# A Nanobody Against a CBS Domain Protein

A phenylalanine on one of the target's strands offered the nanobody an aromatic surface to pack against, with prolines, acidic loops and a charged helix nearby. The target was a CBS domain protein from Propionibacteriales.

Target sequence: MTLVREVMTAGPIGLPEDATLTDAAREMRSKNVGALFTFSDTGVRGMVTDRDIVVRGLAEGADPDTTPVQDVASESLVTVQASSSTDEAARLMQEQGVRRLPVVDGDEVVGLVSLEDLAAR

Starting nanobody: QVQLQESGGGLVQAGGSLRLSCAASAAIFSRRPVGWYRQAPGKERAAAAAAFISASQFAADSVKGRFTISRDNAKNTVYLQMNSLKPEDTAVYYCAAISLRIGTSSYWGQGTQVTVSS

Modelled complex:
């Protein structure tokens, strides 16, 4: 049984919720990730993917230099435990229609797992 | 008791510089994103600059190129270097250590006043 923590991208990589789409794209390039957490002044607020930026931002005519990343982010965080199996993560991705999940240890965000990560196991 | 302590605010002429400091215990600063927020009179508090665990930095467009955030883990201190200050930078500046625990609040300092005269 392979655990999510064994294949995940560790660490909360992200930006403030009012960072722009361009800021997010640059951070994704810099960290070689396809998704970022977004943070409000109260904590973790949501998550944004490169697909969100393209499909929900650019495709809708948003100006990437002025549009806040939170405008295209998902605020409903369906998470998986770091101690869960990779099979459970895959099932949850299918149920939720997502290719990436936030990973938590208890209630603390500790990383991100993708379909690609699961295939590598 | 306040868990974050800002210092370094004050009155400065336009074009001048200030360095703000934010100190806290290692338990607060360990592995947390840290942000500097500011609130001008009559305005909403907004992010000015942030340093993330991944060593990435964010700066709002209005301060990009002028403000730099840095982190000294040996001193459990985050700095905001503010250069080329303008009167519109006048605000209360707050340091925040962002909670990574879902359902808990971030840690905030009490704020430090920065006033930029023309």
């Amino acid at each position: 049984m392979t655990l999510v923590r064994e294949v995940m991208t560790a660490g909360p990589i992200g930006l403030p919720e009012d960072a722009t789409l361009t800021d997010a794209a640059r951070e994704m390039r810099s960290k070689n990730v396809g998704a970022l957490f977004t943070f409000s002044d109260t904590g973790v607020r949501g998550m944004v993917t490169d697909r969100d930026i393209v499909v929900r931002g650019l495709a809708e005519g948003a100006d990437p230099d002025t549009t806040p990343v939170q405008d295209v982010a998902s605020e409903s965080l369906v998470t998986v435990q770091a101690s869960s199996s990779t099979d459970e993560a895959a099932r949850l991705m299918q149920e939720q229609g997502v290719r990436r999940l936030p990973v938590v240890d208890g209630d603390e965000v500790v990383g991100l797992v993708s379909l690609e990560d699961l295939a590598a196991r | 008791q306040v868990q974050l302590q800002e210092s370094g605010g004050g009155l400065v002429q336009a074009g001048g510089s200030l360095r703000l400091s934010c100190a806290a215990s290692a338990a607060i600063f360990s592995r947390r994103p840290v942000g500097w927020y500011r609130q001008a009179p009559g305005k909403e508090r907004a992010a000015a600059a942030a340093a993330f665990i991944s060593a990435s930095q964010f700066a709002a467009d209005s301060v990009k190129g002028r403000f730099t955030i840095s982190r000294d883990n040996a001193k459990n201190t985050v700095y905001l270097q503010m250069n080329s200050l303008k009167p519109e930078d006048t605000a209360v500046y707050y340091c925040a250590a962002i909670s990574l625990r879902i359902g808990t609040s971030s840690y905030w300092g009490q704020g430090t006043q920065v006033t930029v005269s023309s």

All structures and binding changes described here were computed, and none was checked by experiment. Numbering runs sequentially along each chain, without an antibody numbering scheme. Every replacement was made in the nanobody, and each variant was compared with the parent sequence, the best design up to that point.

## S56->R + I98->V

In CDR2, S56 hydrogen-bonded to E27 and K31 on the target helix. In CDR3, I98 packed against target F39 and G43. When the variant was compared with the parent sequence, its predicted binding was judged worse. No reliable bound arrangement emerged. Arginine may have crowded the helix, or the shorter valine may have covered F39 less well.

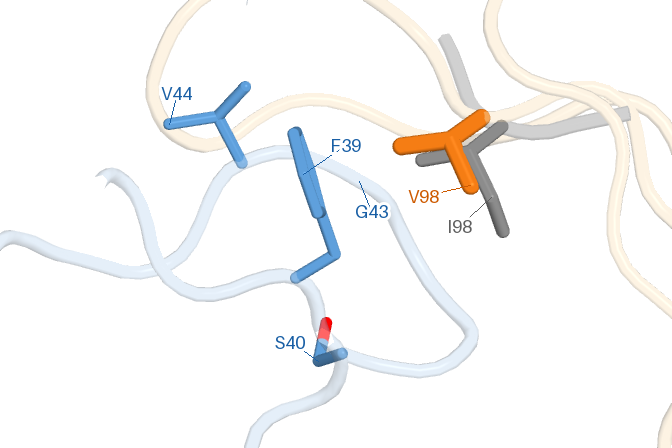
The I98->V site is shown with target F39, S40, G43 and V44, with the old side chain gray, the new one orange and target residues blue. These views use one predicted model apiece and draw its polar contacts as dashes; the description keeps to bonds found in a majority of the models.

## L100->R + T104->R

In CDR3, L100 lay against target P12 and formed a backbone hydrogen bond with target V109, while T104 only grazed target T42. The forecast was weaker binding. The complex could not be modelled with confidence, although a charged group would plausibly be a poor substitute for leucine against a proline ring.

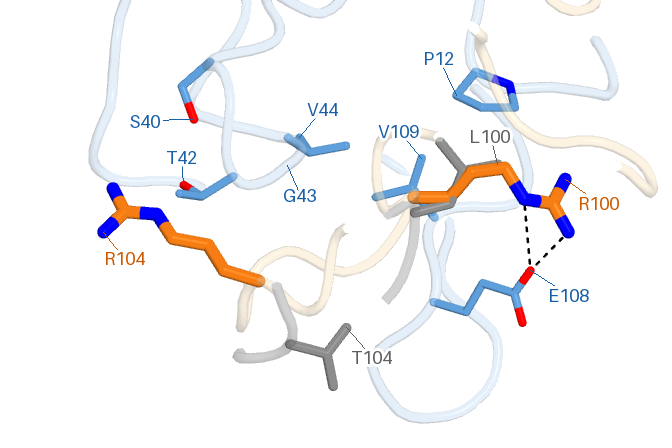
L100->R + T104->R is shown near target P12, T42 and V109.

## S56->R

This variant changed only the serine that bonded to target E27 and K31. With arginine in place, predicted binding fell. The model gave no dependable placement, and this replacement was evidently harmful even without I98->V. Arginine could in principle pair with E27, but its length and its charge near target K31 probably counted against it.

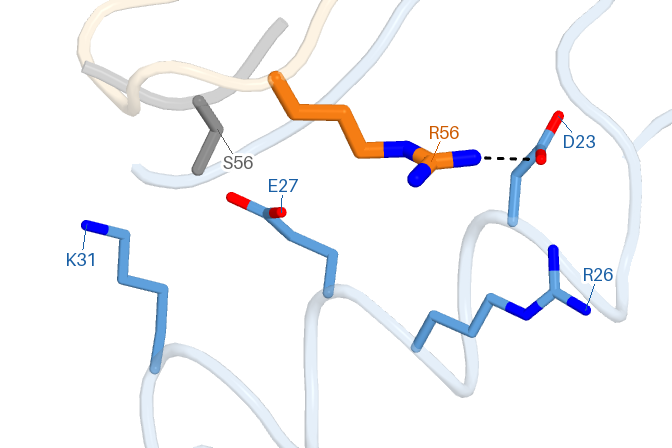
S56->R is shown with target D23, R26, E27 and K31.

## L100->F + S106->T

L100 rested on target P12, and S106, also in CDR3, hydrogen-bonded to the backbone of target G43. Relative to the parent sequence, the pair seemed to disfavor complex formation in the model. The binding geometry was left uncertain. Both replacements added bulk, and either might have disturbed the loop's fit.

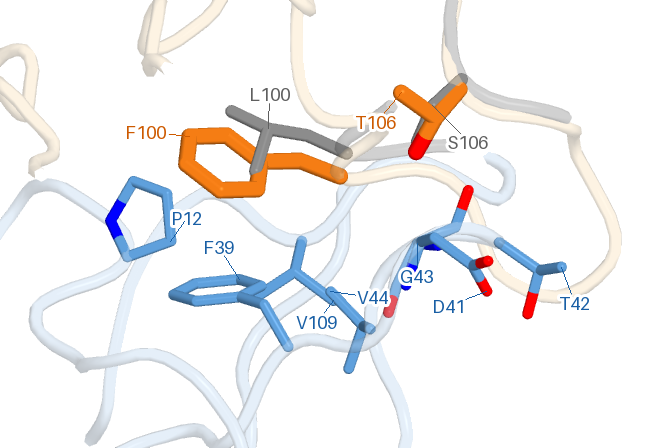
L100->F + S106->T is shown near target P12, G43 and V109.

## L100->W + R101->H

Next to L100 and its contact with target P12, R101 packed against target D107 and E108 and formed salt bridges with them. The variant's computed binding was judged worse. No trustworthy complex was obtained. Tryptophan may have been too large, and the shorter, mostly neutral histidine may have suited the acidic pair poorly.

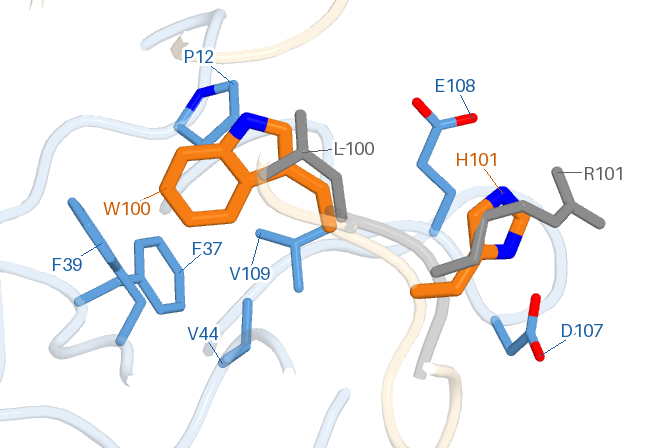
L100->W + R101->H is shown near target P12, D107, E108 and V109.

## I102->Y

I102 in CDR3 touched target V109 and made a backbone hydrogen bond with target D107. In short, the prediction was poorer binding. The nanobody could not be placed reliably, which suggested that a long, rigid ring with a polar tip did not fit this nonpolar spot.

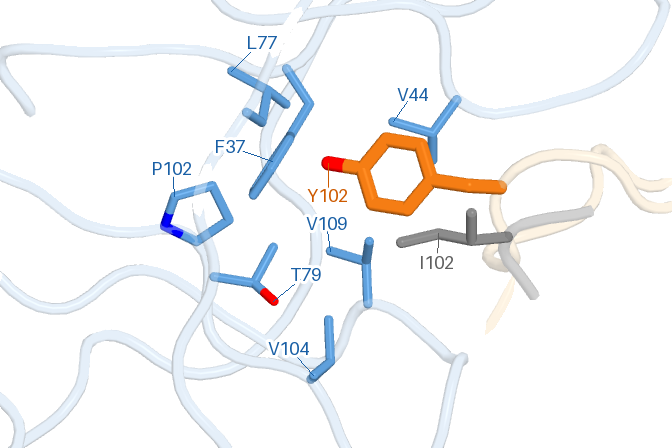
I102->Y is shown with target V44, L77, V104 and V109.

## S99->R + S105->N

These CDR3 serines made only glancing contact, S99 with target G43 and V44, and S105 with target T42. With both replaced, modelled binding declined. No convincing bound structure resulted, and such faint original contacts did not explain the loss.

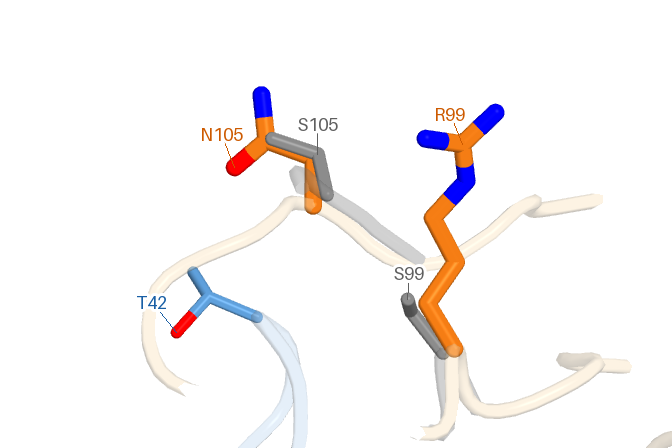
S99->R + S105->N is shown beside target T42.

## R101->K + T104->Q

R101 formed salt bridges with target D107 and E108, while T104 brushed target T42. The replacements seemed to leave predicted complex formation about the same, so the parent sequence was retained. K101 packed on both acidic residues but paired only with D107, and L100 gained contact with E108. Q104 remained peripheral. The salt bridge to E108 therefore appeared dispensable.

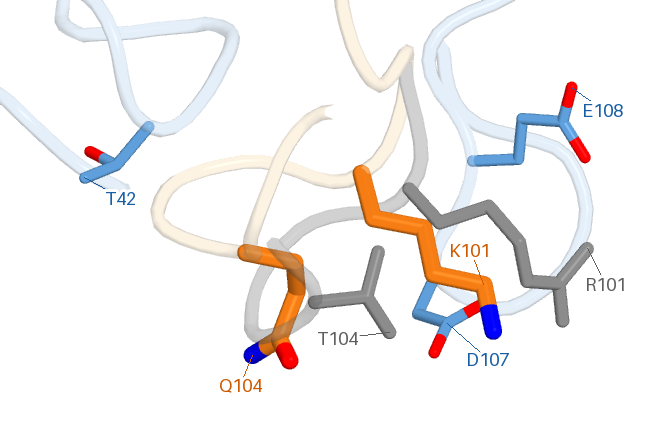
R101->K + T104->Q is shown with target T42, D107 and E108.

## F58->W

F58 in CDR2 covered target L15, P16, A19 and D23. Against the parent sequence, the variant's predicted binding was judged better, and it became the new parent. W58 kept those contacts and added a hydrogen bond to D23, while S106 gained one to the backbone of target D41. Tryptophan probably suited this patch because it combines a broad nonpolar face with a ring NH that can donate to a carboxylate.

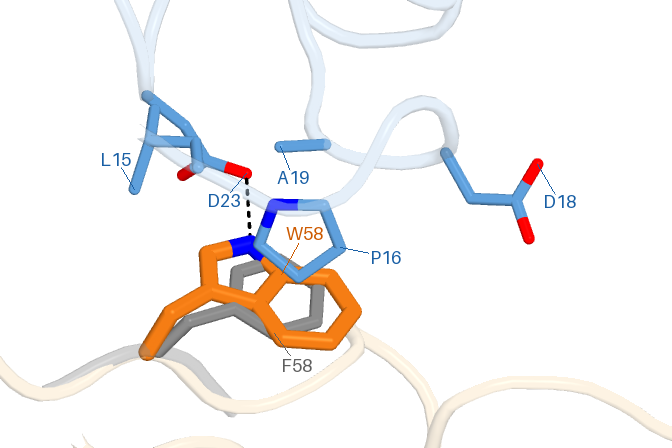
F58->W is shown with target L15, P16, A19 and D23.

## A51->F + I102->L

A51 in CDR2 had no consistent target contact. In the new parent, I102 engaged the target through its backbone bond to D107. The forecast was much stronger binding, and both replacements were carried forward.

F51 reached target P16, and L102 packed against target V44 and V109 while keeping the backbone bond. Binder I53 took over from F52 on target G14 and L15, and binder P33 gained contact with target P12. The salt bridge from binder R45 to target D41 was lost in this model. Better nonpolar packing was the likely cause of the gain, but neither replacement could be credited alone.

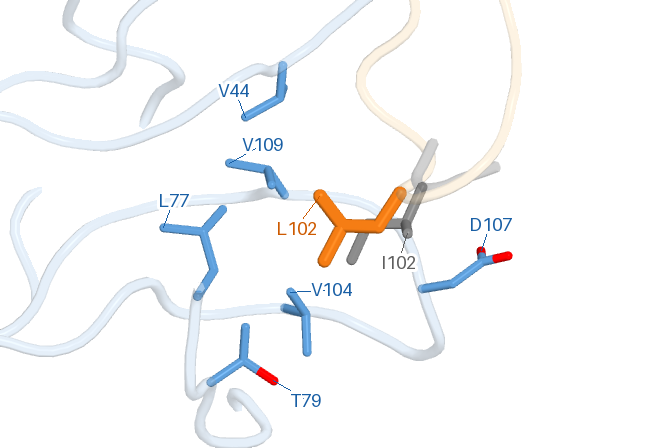
The I102->L site is shown with target V44, L77, V104, D107 and V109.

## S54->G + S106->N

S54 in CDR2 made a backbone hydrogen bond to target K31. S106 now lay against target T42 and bonded to the backbone of T42 and G43. With the pair in place, predicted binding rose, and this variant became the parent sequence.

G54 merely brushed target P12, whereas N106 bonded to the backbone of target S40, D41 and G43. Framework Y37 gained bonds to the S40 and D41 backbone, and framework W108 lost its bond to D41. An asparagine amide can both donate and accept hydrogen bonds, which plausibly suited this loop, although glycine's flexibility may also have contributed.

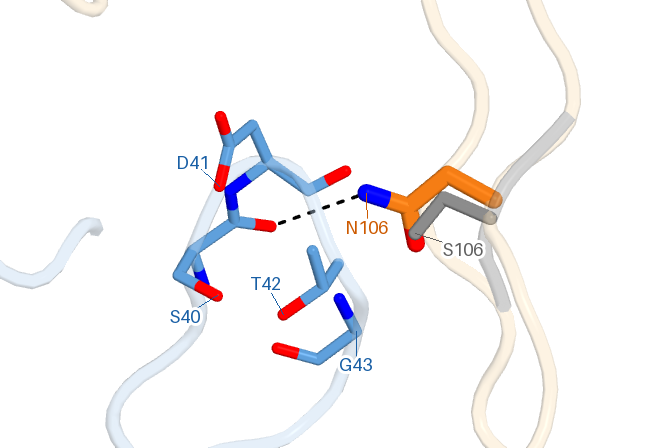
The S106->N site is shown with target S40, D41, T42 and G43.

## P33->N

P33 in CDR1 packed against target P12 and F39. Relative to the parent sequence, asparagine seemed to disfavor the modelled complex. N33 still touched F39 but exchanged packing on P12 for a hydrogen bond to its backbone, and binder I98 lost contact with target G43. The new bond apparently did not make up for proline's rigid, nonpolar ring.

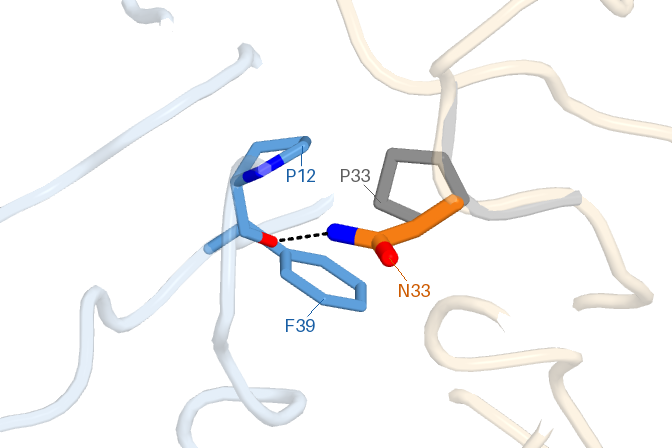
P33->N is shown with target P12 and F39.

## R31->K + L102->S

Binder R31 in CDR1 only skimmed target P12. L102 packed on target V44 and V109 and bonded to the D107 backbone. The variant's predicted binding was judged worse.

The new lysine remained marginal. S102 gave up leucine's contacts and bonded to the V44 backbone, while binder S99 and G103 formed backbone bonds with target V44 and T42, respectively. The lost nonpolar packing probably outweighed these polar gains, though the two replacements were not separated.

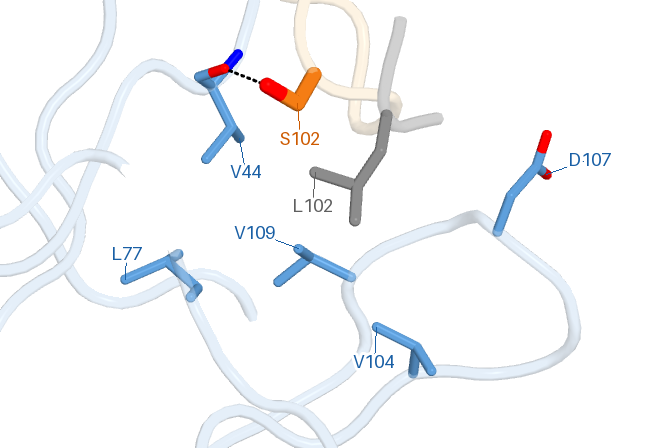
The L102->S site is shown with target V44, L77, V104, D107 and V109.

## R101->M

In this parent, R101 lay against target D107 and formed a salt bridge with it. The forecast was essentially unchanged binding, and arginine was retained. M101 packed on target D107 and E108 without any ion pair. A long neutral side chain apparently served as well, perhaps because water weakens exposed salt bridges.

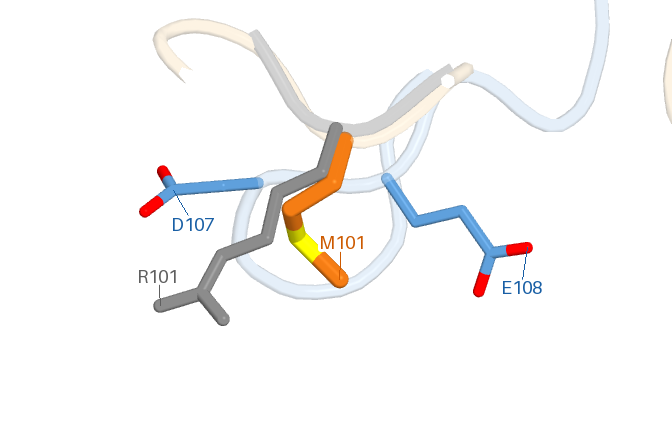
R101->M is shown with target D107 and E108.

## P33->V + S105->Y

P33 contacted target P12 and F39, while S105 sat at the fringe near target T42. With both replaced, predicted binding fell sharply.

V33 kept F39 but lost P12, and Y105 found no stable partner. Binder Y37 and N106 lost their bonds to target S40, and binder I53 left target L15, although new packing appeared on target D41 and E108. Removing proline may have shifted the whole interface, but tyrosine could have shared the blame.

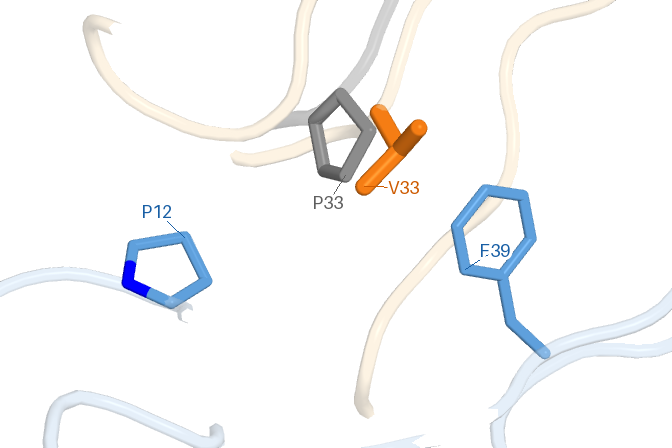
The P33->V site is shown with target P12 and F39.

## S56->Y

S56 still hydrogen-bonded to target E27 and K31. Relative to the parent sequence, tyrosine was predicted to disfavor complex formation. Y56 packed against target L15 and E27 but made neither of serine's bonds, and the hydrogen bond to the target D41 backbone passed from binder Y37 to W108. As with arginine, a large side chain seemed a poor exchange for a small, well-placed hydroxyl.

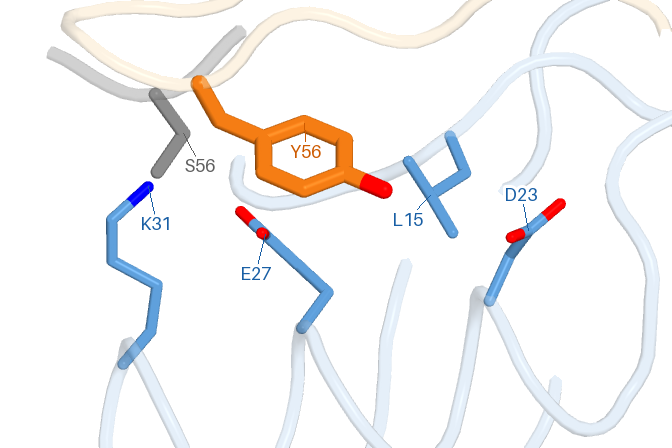
S56->Y is shown with target L15, D23, E27 and K31.

## R101->K

Here the arginine paired with target D107 was replaced on its own. The variant's computed binding was judged equivalent, and the parent sequence stood. K101 packed on D107 without a salt bridge, again suggesting that the ion pair contributed little.

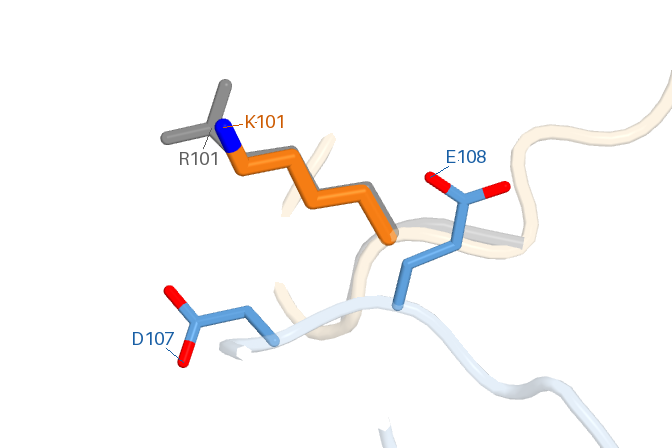
R101->K is shown with target D107 and E108.

## The resulting design

The best design carried A51->F + S54->G + F58->W + I102->L + S106->N. Its interface was modelled with confidence, and its predicted binding was far better than that of the starting nanobody.

Final sequence: QVQLQESGGGLVQAGGSLRLSCAASAAIFSRRPVGWYRQAPGKERAAAAAFFIGASQWAADSVKGRFTISRDNAKNTVYLQMNSLKPEDTAVYYCAAISLRLGTSNYWGQGTQVTVSS

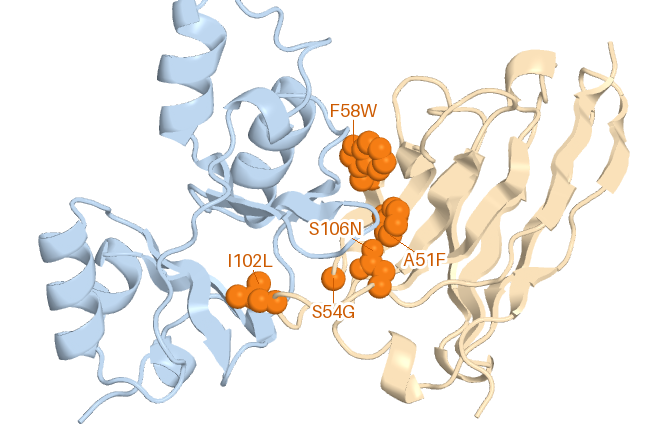
The whole final complex is shown with the target pale blue, the nanobody pale orange and the side chains that differ from the start as orange spheres.

## What the target wanted from a binder

The predictions favored nonpolar packing around target F39, supplied in the final model by binder P33, F51, I53 and I98. They also favored tryptophan at binder position 58, covering target L15, P16 and A19 while bonding to D23. In CDR3, the preferred side chains were aliphatic, with L100 on target P12 and L102 on target V44 and V109. The backbone of these leucines also bonded to the target.

At the polar edges, the models favored serine at position 56 for target E27 and K31. Asparagine at 106, introduced together with glycine at 54, joined binder Y37 in bonding to the target loop around D41. Position 101 tolerated arginine, lysine or methionine, so positive charge appeared optional there.

The predictions argued against bulky side chains at 56, tyrosine at 102 and the loss of proline at 33. Serine at 102 and arginine or aromatic rings at 100 also looked unfavorable, although these were tried only alongside other replacements. Overall, the models favored new hydrogen bonds that preserved nonpolar packing over those that displaced it.